The target was a DUF7691 family protein from Planctomycetia, possibly just one domain of it.

Target sequence: MSYCHMFYGVDLDRLKAVFGSRDKRFLANVLQAQSQALRDNDDFFENIGAPGELPSSEVALGAIVAGAISHGKAAAPVYGYVLKILCEHLGEMIDGDVAAVRDHPYRSQLIASGPPLPIPCTGEDFPEIGHLSLADIPAEIQRIDAAPRRATRNFSLTLLSWLTKGVLGRQMSNEEASEDMDAYREVLKEALEQGVSIVSFRH

Starting nanobody, numbered sequentially along the chain: QVQLVESGGGLVQAGGSLRLSCAASGITSSFHVMAWYRQDPGKQRALVARIYNAGSAKYDDSVKGRFTISRDNAKNTVHLQMNSLKPEDTAVYYCNARELGDKEDYWGQGTQVTVSS

Backbone model:
């Protein structure tokens, strides 16, 4: 299974304000403007045989706007994809190379972290959602810049691991992690240049 | 209703300078991005430079080092300082702006820049 990391530049305060806004005009505008994306999302869950207990995308979006989400963790995928549609509506995808290097099993550590948004979540990997305010982007870049460059700095441990056959796995993981870190850093830099917050999706 | 109005175009000799200006009205906040495009006769409009609300700017390679884009968010204006002009810079220049999340751009009417030898 291949994974895709997507990053959206949004005004995070505006996105958060949608939750519980009870703004019926906004809801109607999203339903109209994003009708194909909402239908595609519903078709996806029907095609995988999801039980009829899952809300439609429209129901989930309405619950977000109303601030009255009563669905449990089983609905988390629906809410995650609806949140992605909201990010497309309120913002723009940030194009970068992160999506091209998405099969590495440890890249989930590159999801921007923040307090959970008020939607159901499973704590599972699908969809994994992160967000980062514009104000916090410089600190996140510093975190990435300070992260160990394992391919070049683990001299004594790397030598021992090579001798014990464990090195190849760890060295390949370190190189892949370094590529993912560089790609994530470029997304962060682009968001900072544009002056936007980030919401990230791994699915 | 959003309006973009350009000014500052004209005729200038090669090696000279012009400063294009674009004023936006009908909006209460800043645009996410403002830009200048050019149109050569018989061609599609092409990006010359853009500047985000946060002040970051990007340029077409052919104008790097010669042109500078800037904006004043309080006045909703964008400027293009065009230095070391060449005859191949001759075109109609258009102001462009877009709000975050919008799928449609706003365009000015264009201003002619003519660079003579």
């Amino acid at each position: 299974m291949s994974y895709c990391h997507m990053f959206y530049g949004v005004d995070l305060d505006r996105l958060k304000a949608v939750f519980g806004s009870r703004d019926k005009r906004f809801l109607a505008n999203v339903l109209q403007a994003q009708s194909q994306a909402l239908r595609d999302n519903d078709d996806f869950f029907e095609n995988i045989g999801a039980p009829g207990e899952l809300p439609s995308s429209e129901v989930a979006l309405g619950a977000i706007v109303a601030g009255a989400i009563s669905h449990g963790k089983a609905a988390a995928p629906v809410y995650g994809y609806v949140l992605k549609i909201l990010c497309e509506h309120l913002g723009e995808m940030i194009d970068g190379d992160v999506a091209a290097v998405r099969d590495h099993p440890y890249r989930s550590q590159l999801i921007a972290s923040g307090p959970p948004l008020p939607i159901p979540c499973t704590g599972e990997d699908f969809p994994e959602i992160g967000h980062l305010s514009l104000a916090d982007i410089p600190a996140e870049i510093q975190r990435i810049d300070a992260a160990p460059r394992r391919a070049t700095r683990n001299f004594s441990l790397t030598l021992l691991s090579w001798l014990t056959k464990g090195v190849l796995g760890r060295q390949m993981s370190n190189e892949e992690a370094s590529e993912d870190m560089d790609a994530y850093r470029e997304v962060l830099k682009e968001a900072l240049e544009q002056g936007v917050s980030i919401v990230s999706f791994r699915h | 209703q959003v309006q973009l109005v350009e000014s500052g175009g004209g005729l200038v000799q090669a090696g000279g300078s012009l400063r294009l200006s674009c004023a936006a009205s009908g909006i209460t906040s800043s645009f996410h991005v403002m830009a200048w495009y050019r149109q050569d006769p018989g061609k599609q409009r092409a990006l010359v430079a853009r500047i985000y609300n946060a002040g970051s700017a990007k340029y077409d390679d052919s104008v790097k080092g010669r042109f500078t884009i800037s904006r004043d968010n309080a006045k909703n204006t964008v400027h293009l300082q065009m230095n070391s002009l060449k005859p191949e810079d001759t075109a109609v220049y258009y102001c462009n702006a877009r709000e975050l999340g919008d799928k449609e751009d706003y365009w000015g009417q264009g201003t002619q820049v003519t660079v003579s030898s």

All structures and binding outcomes here were predicted by computation, with no affinity measurements behind them.

We began with L100G in the binder's CDR3, and after it the predicted affinity was far lower. L100 had rested against the target's V10, G91, E92 and V196, whereas the glycine variant could not be placed reliably. Removing the side chain probably gave up a hydrophobic anchor between the two valines. The starting design remained the incumbent, our best so far.

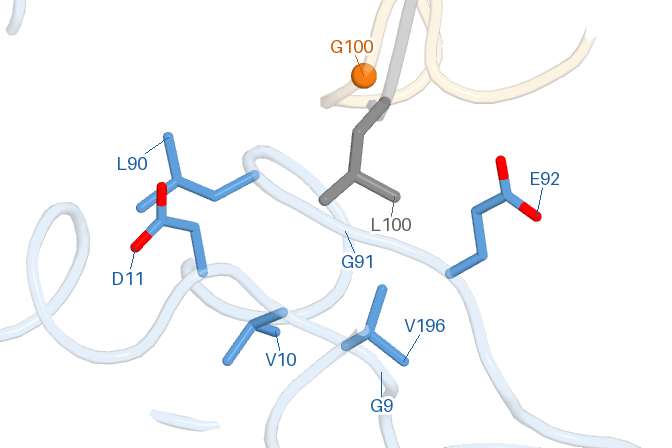
L100G laid onto the earlier pose near target V10, G91, E92 and V196, with the old side chain gray, the new one orange and target residues blue. These views use one predicted model apiece and draw its polar contacts as dashes; the discussion ignores those that don't recur across predictions.

Next came N53K/A54V in CDR2, and the computed verdict was an improved binder. Neither asparagine nor lysine at 53 kept a lasting contact with the target. A54 had only grazed the target's E193, Q194 and G195, but the larger valine settled against G195, and the binder's S56 gained a hydrogen bond to the target's E193 backbone. A closer fit at 54 was a reasonable explanation, although the replacements were not tested separately. Both were carried forward.

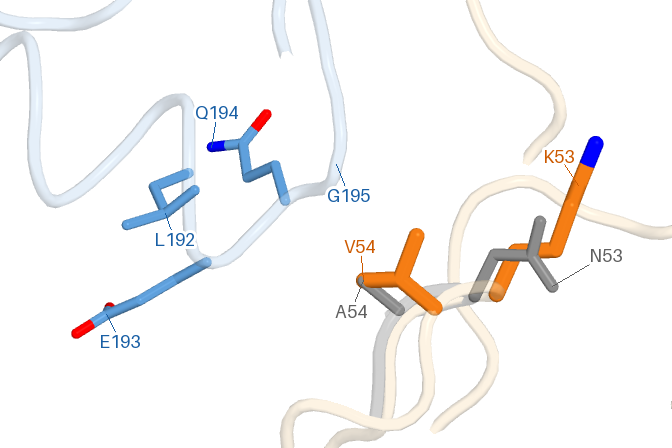
N53K/A54V, with target L192, E193, Q194 and G195.

The following step evaluated S56N/G101I, and the result was predicted to be a far looser binder than the incumbent. The binder's S56 had both leaned on and hydrogen-bonded to the target's E193, while G101 in CDR3 had skimmed the target's H89, L90 and G91. With both enlarged, no dependable pose emerged. Either might have crowded the interface, and neither was kept.

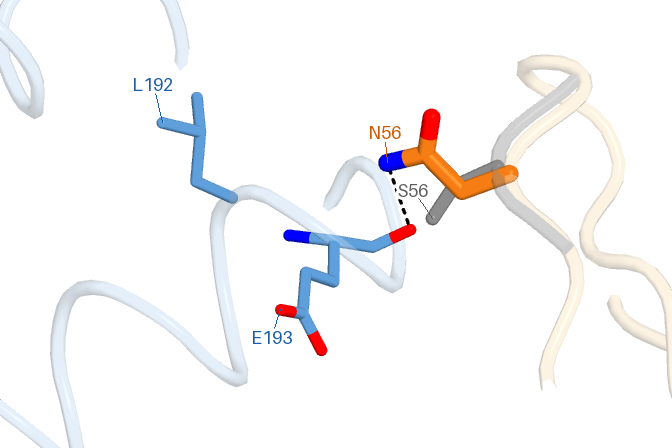
S56N beside target L192 and E193.

With R98K/G101L, both in CDR3, the modelled association seemed to deteriorate sharply. The binder's R98 had formed a salt bridge with the target's E92. Lysine kept the charge but had less reach and lacked arginine's forked hydrogen-bonding tip, while leucine added bulk beside the target's H89, L90 and G91. The variant's position on the target was uncertain, so we could not divide the blame, and the incumbent stayed.

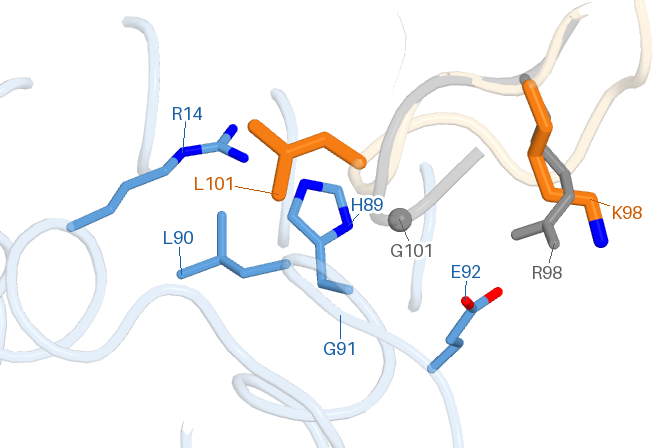
R98K/G101L laid onto the earlier pose near target H89, L90, G91 and E92.

With Y52G/S56N in place in CDR2, the nanobody plausibly bound much worse, according to the prediction. Its Y52 had lain against the target's Q194, next to the contact between its S56 and the target's E193. This step removed the ring and altered the hydrogen-bonding serine at once, and no convincing complex resulted. The pair was discarded, with the share of each unknown.

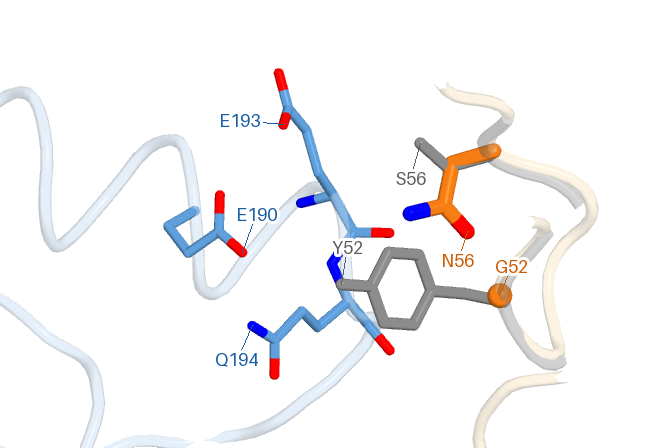
Y52G/S56N laid onto the earlier pose near target E190, E193 and Q194.

Carrying Y52L alone, the binder formed a predicted interaction far weaker than the incumbent's. Leucine offered a hydrophobic side chain where tyrosine had met the target's Q194, yet the variant found no reliable pose. The broad, flat ring probably suited the glutamine in a way that a shorter, branched group could not. Tyrosine stayed.

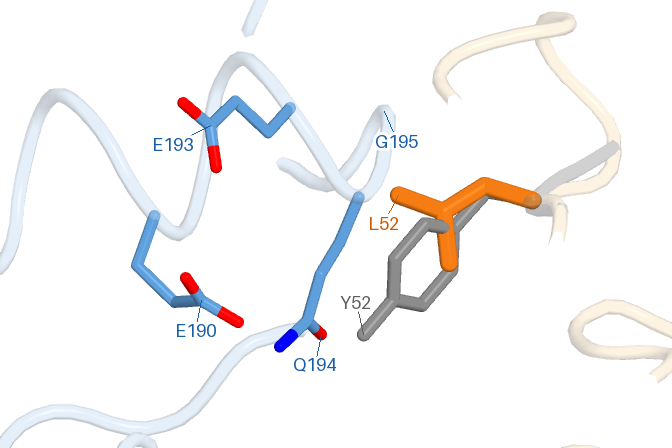
Y52L laid onto the earlier pose near target E190, E193, Q194 and G195.

After R98V, the expected affinity was much lower. Valine had neither the charge nor the length to continue the salt bridge with the target's E92, and the complex could no longer be modelled with confidence. That suggested the ion pair helped hold CDR3 in place, and we kept arginine.

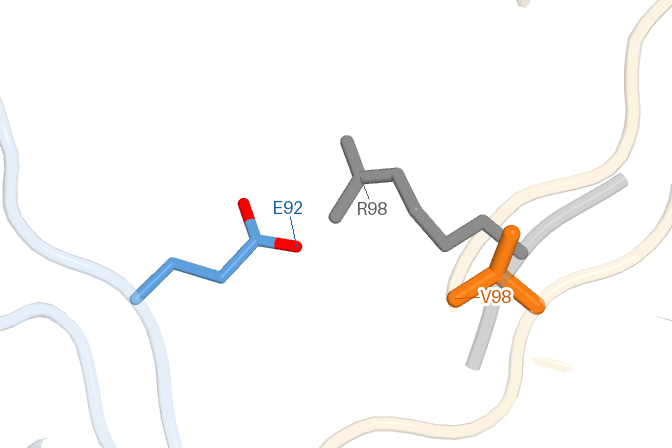
R98V beside target E92.

We then came to G101I by itself, and the predicted verdict was a severely impaired binder. Glycine's light touch on the target's H89, L90 and G91 gave way to an uncertain pose. There may have been no room for a side chain, or the loop may have needed glycine's backbone freedom. This replacement, again rejected, was enough to account for the S56N/G101I result, leaving the effect of S56N open.

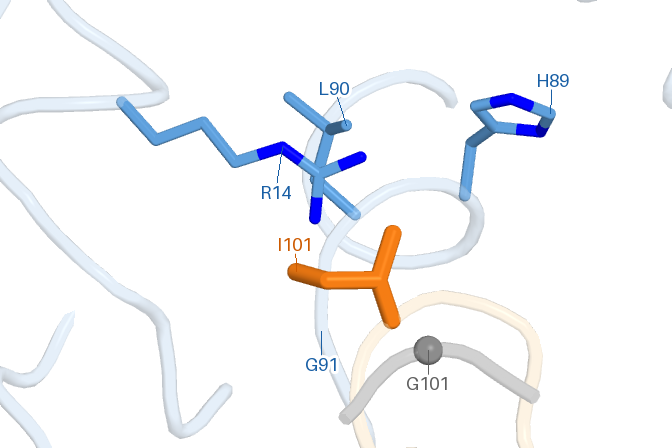
G101I laid onto the earlier pose near target R14, H89, L90 and G91.

L100V was evaluated next and gave a far looser binder than the incumbent in the model. The incumbent's leucine nestled against the target's V10, G91 and V196, while the valine version had no trustworthy placement. Being shorter and branched nearer the backbone, valine presumably could not fill the same space. Leucine was retained.

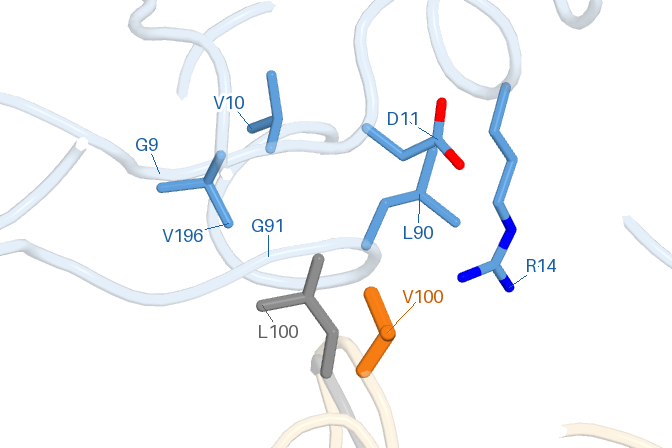
L100V laid onto the earlier pose near target V10, G91 and V196.

With L100W, the computed association seemed to fall away badly. Tryptophan brought far more hydrophobic surface to the target's V10, G91 and V196, but no well-defined complex came of it. Since smaller and larger residues had both fared poorly, this patch appeared to select for shape as well as hydrophobicity. The incumbent stood.

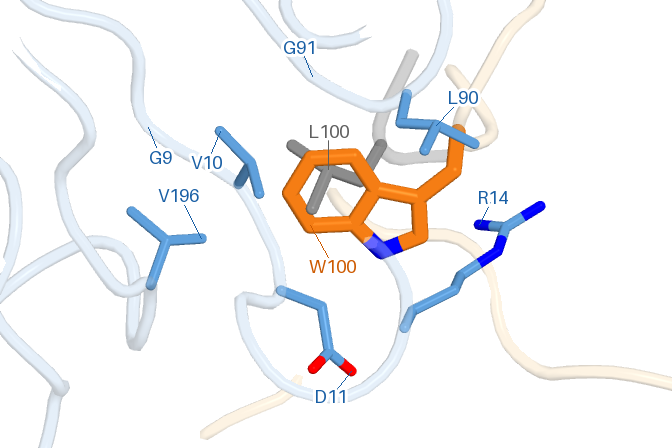
L100W near target V10, G91 and V196.

With S56N/L100M in place, the prediction was that the nanobody plausibly bound far worse. The step disturbed both serine's hydrogen bond to the target's E193 and leucine's seat on the target's V10, G91 and V196, and the pose became unreliable. Methionine, close to leucine in size but unbranched and more flexible, may have fitted less snugly. Neither replacement was ever tried alone, however, and both were dropped.

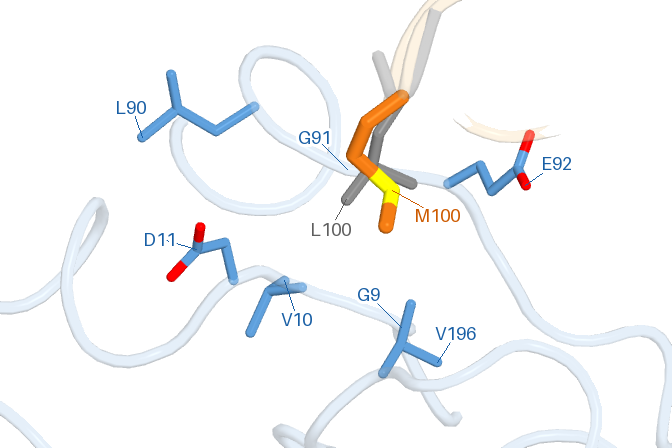
L100M laid onto the earlier pose near target V10, G91, E92 and V196.

Carrying G101T, the binder made a modelled interaction much weaker than the incumbent's. Threonine still brushed the target's H89 and L90, though no longer G91. The binder's K103 gained a hydrogen bond to the target's G91 backbone, but its L100 lost contact with the target's V196. As with isoleucine, a side chain at 101 seemed to upset the loop, here perhaps by shifting the neighboring anchor. Glycine stayed.

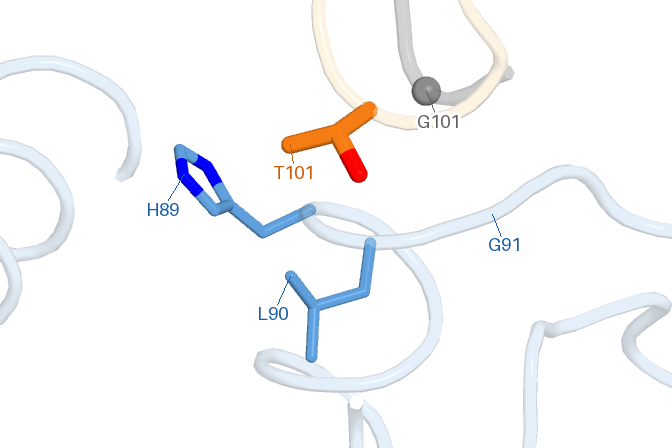
G101T beside target H89, L90 and G91.

After V54P, back in CDR2, the predicted affinity was higher. Valine had rested on the target's G195, and proline lay against both Q194 and G195. The binder's S56 lost its hydrogen bond to the target's E193 backbone, so that bond was apparently dispensable. Proline's compact ring may have matched the end of the target helix better while stiffening the binder's loop. This variant became the incumbent.

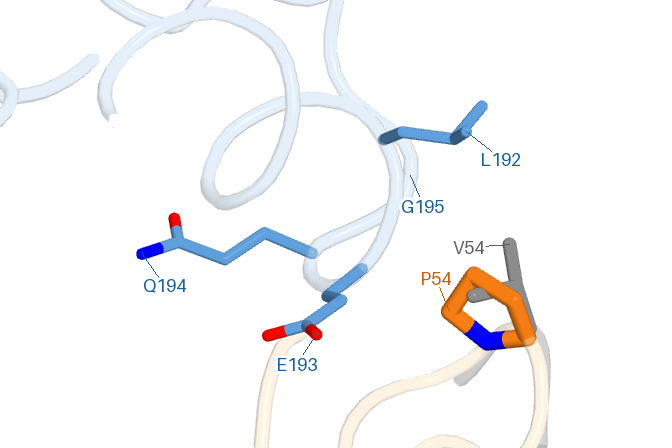
V54P beside target L192, E193, Q194 and G195.

For R98N, the computed verdict was a heavily impaired binder. The short, neutral asparagine gave up the salt bridge with the target's E92 and made no lasting contact of its own. The binder's R50 paired with E92 instead, its K103 leaned on the target's H89, and its H32 in CDR1 traded packing against the target's Q194 for a hydrogen bond to that residue's backbone. These new contacts evidently did not make up for the loss, and arginine was kept.

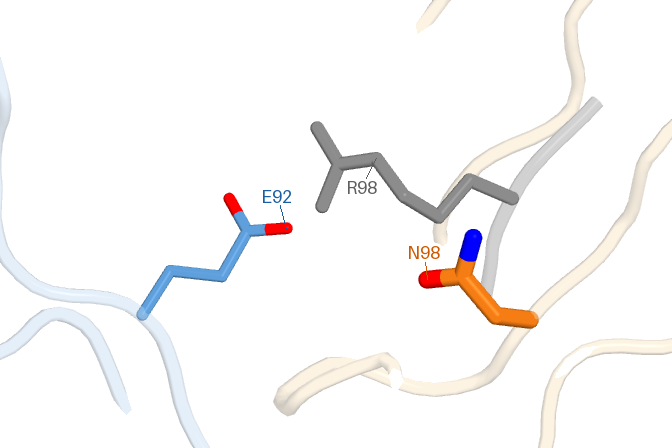
R98N beside target E92.

We evaluated D105G in CDR3 and obtained a predicted tighter binder than the incumbent. Neither aspartate nor glycine touched the target consistently, and the binder's K103 lost a hydrogen bond to the target's E88 backbone, so the contacts did not explain the gain. Removing a negative charge might have helped against this acidic site, or glycine might have relaxed the loop, but both ideas were speculative. The replacement was carried forward.

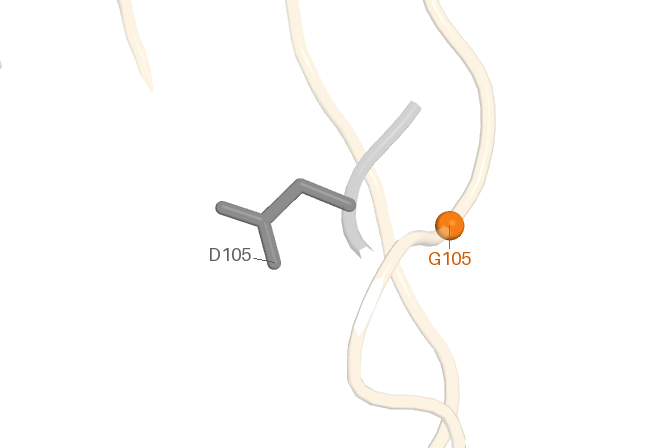
D105G, with no target residue close enough to be drawn.

The best design overall thus differed from the start by N53K/A54P/D105G. It was predicted to bind far better than the starting nanobody, with a confidently modelled interface.

Final sequence: QVQLVESGGGLVQAGGSLRLSCAASGITSSFHVMAWYRQDPGKQRALVARIYKPGSAKYDDSVKGRFTISRDNAKNTVHLQMNSLKPEDTAVYYCNARELGDKEGYWGQGTQVTVSS

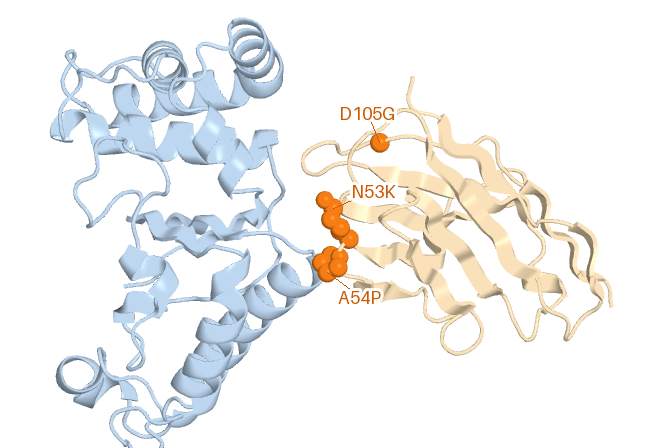
The whole final complex, with the target pale blue, the binder pale orange and the side chains that differ from the start as orange spheres.

So what did this target want? In CDR3, the predictions favored leucine at 100, which in the final model sat against the target's V10, D11, G91, E92 and V196 and hydrogen-bonded through its backbone to the target's R14. They favored the long, positive arginine at 98 to pair with the target's E92, and glycine at both 101 and 105. The binder's K103 added a hydrogen bond to the target's G91 backbone.

In CDR2, they favored an aromatic tyrosine at 52 against the target's Q194 and a compact proline at 54 against Q194 and G195. The binder's H32 also packed against Q194, its S56 lay on the target's E193, and its K58 formed a salt bridge with the target's E190, though none of these three, nor K53 or K103, was tested individually.

The predictions argued against shrinking or enlarging the leucine at 100, neutralizing 98, removing the ring at 52 or adding a side chain at 101. They favored leaving that core intact and refining the loops around it.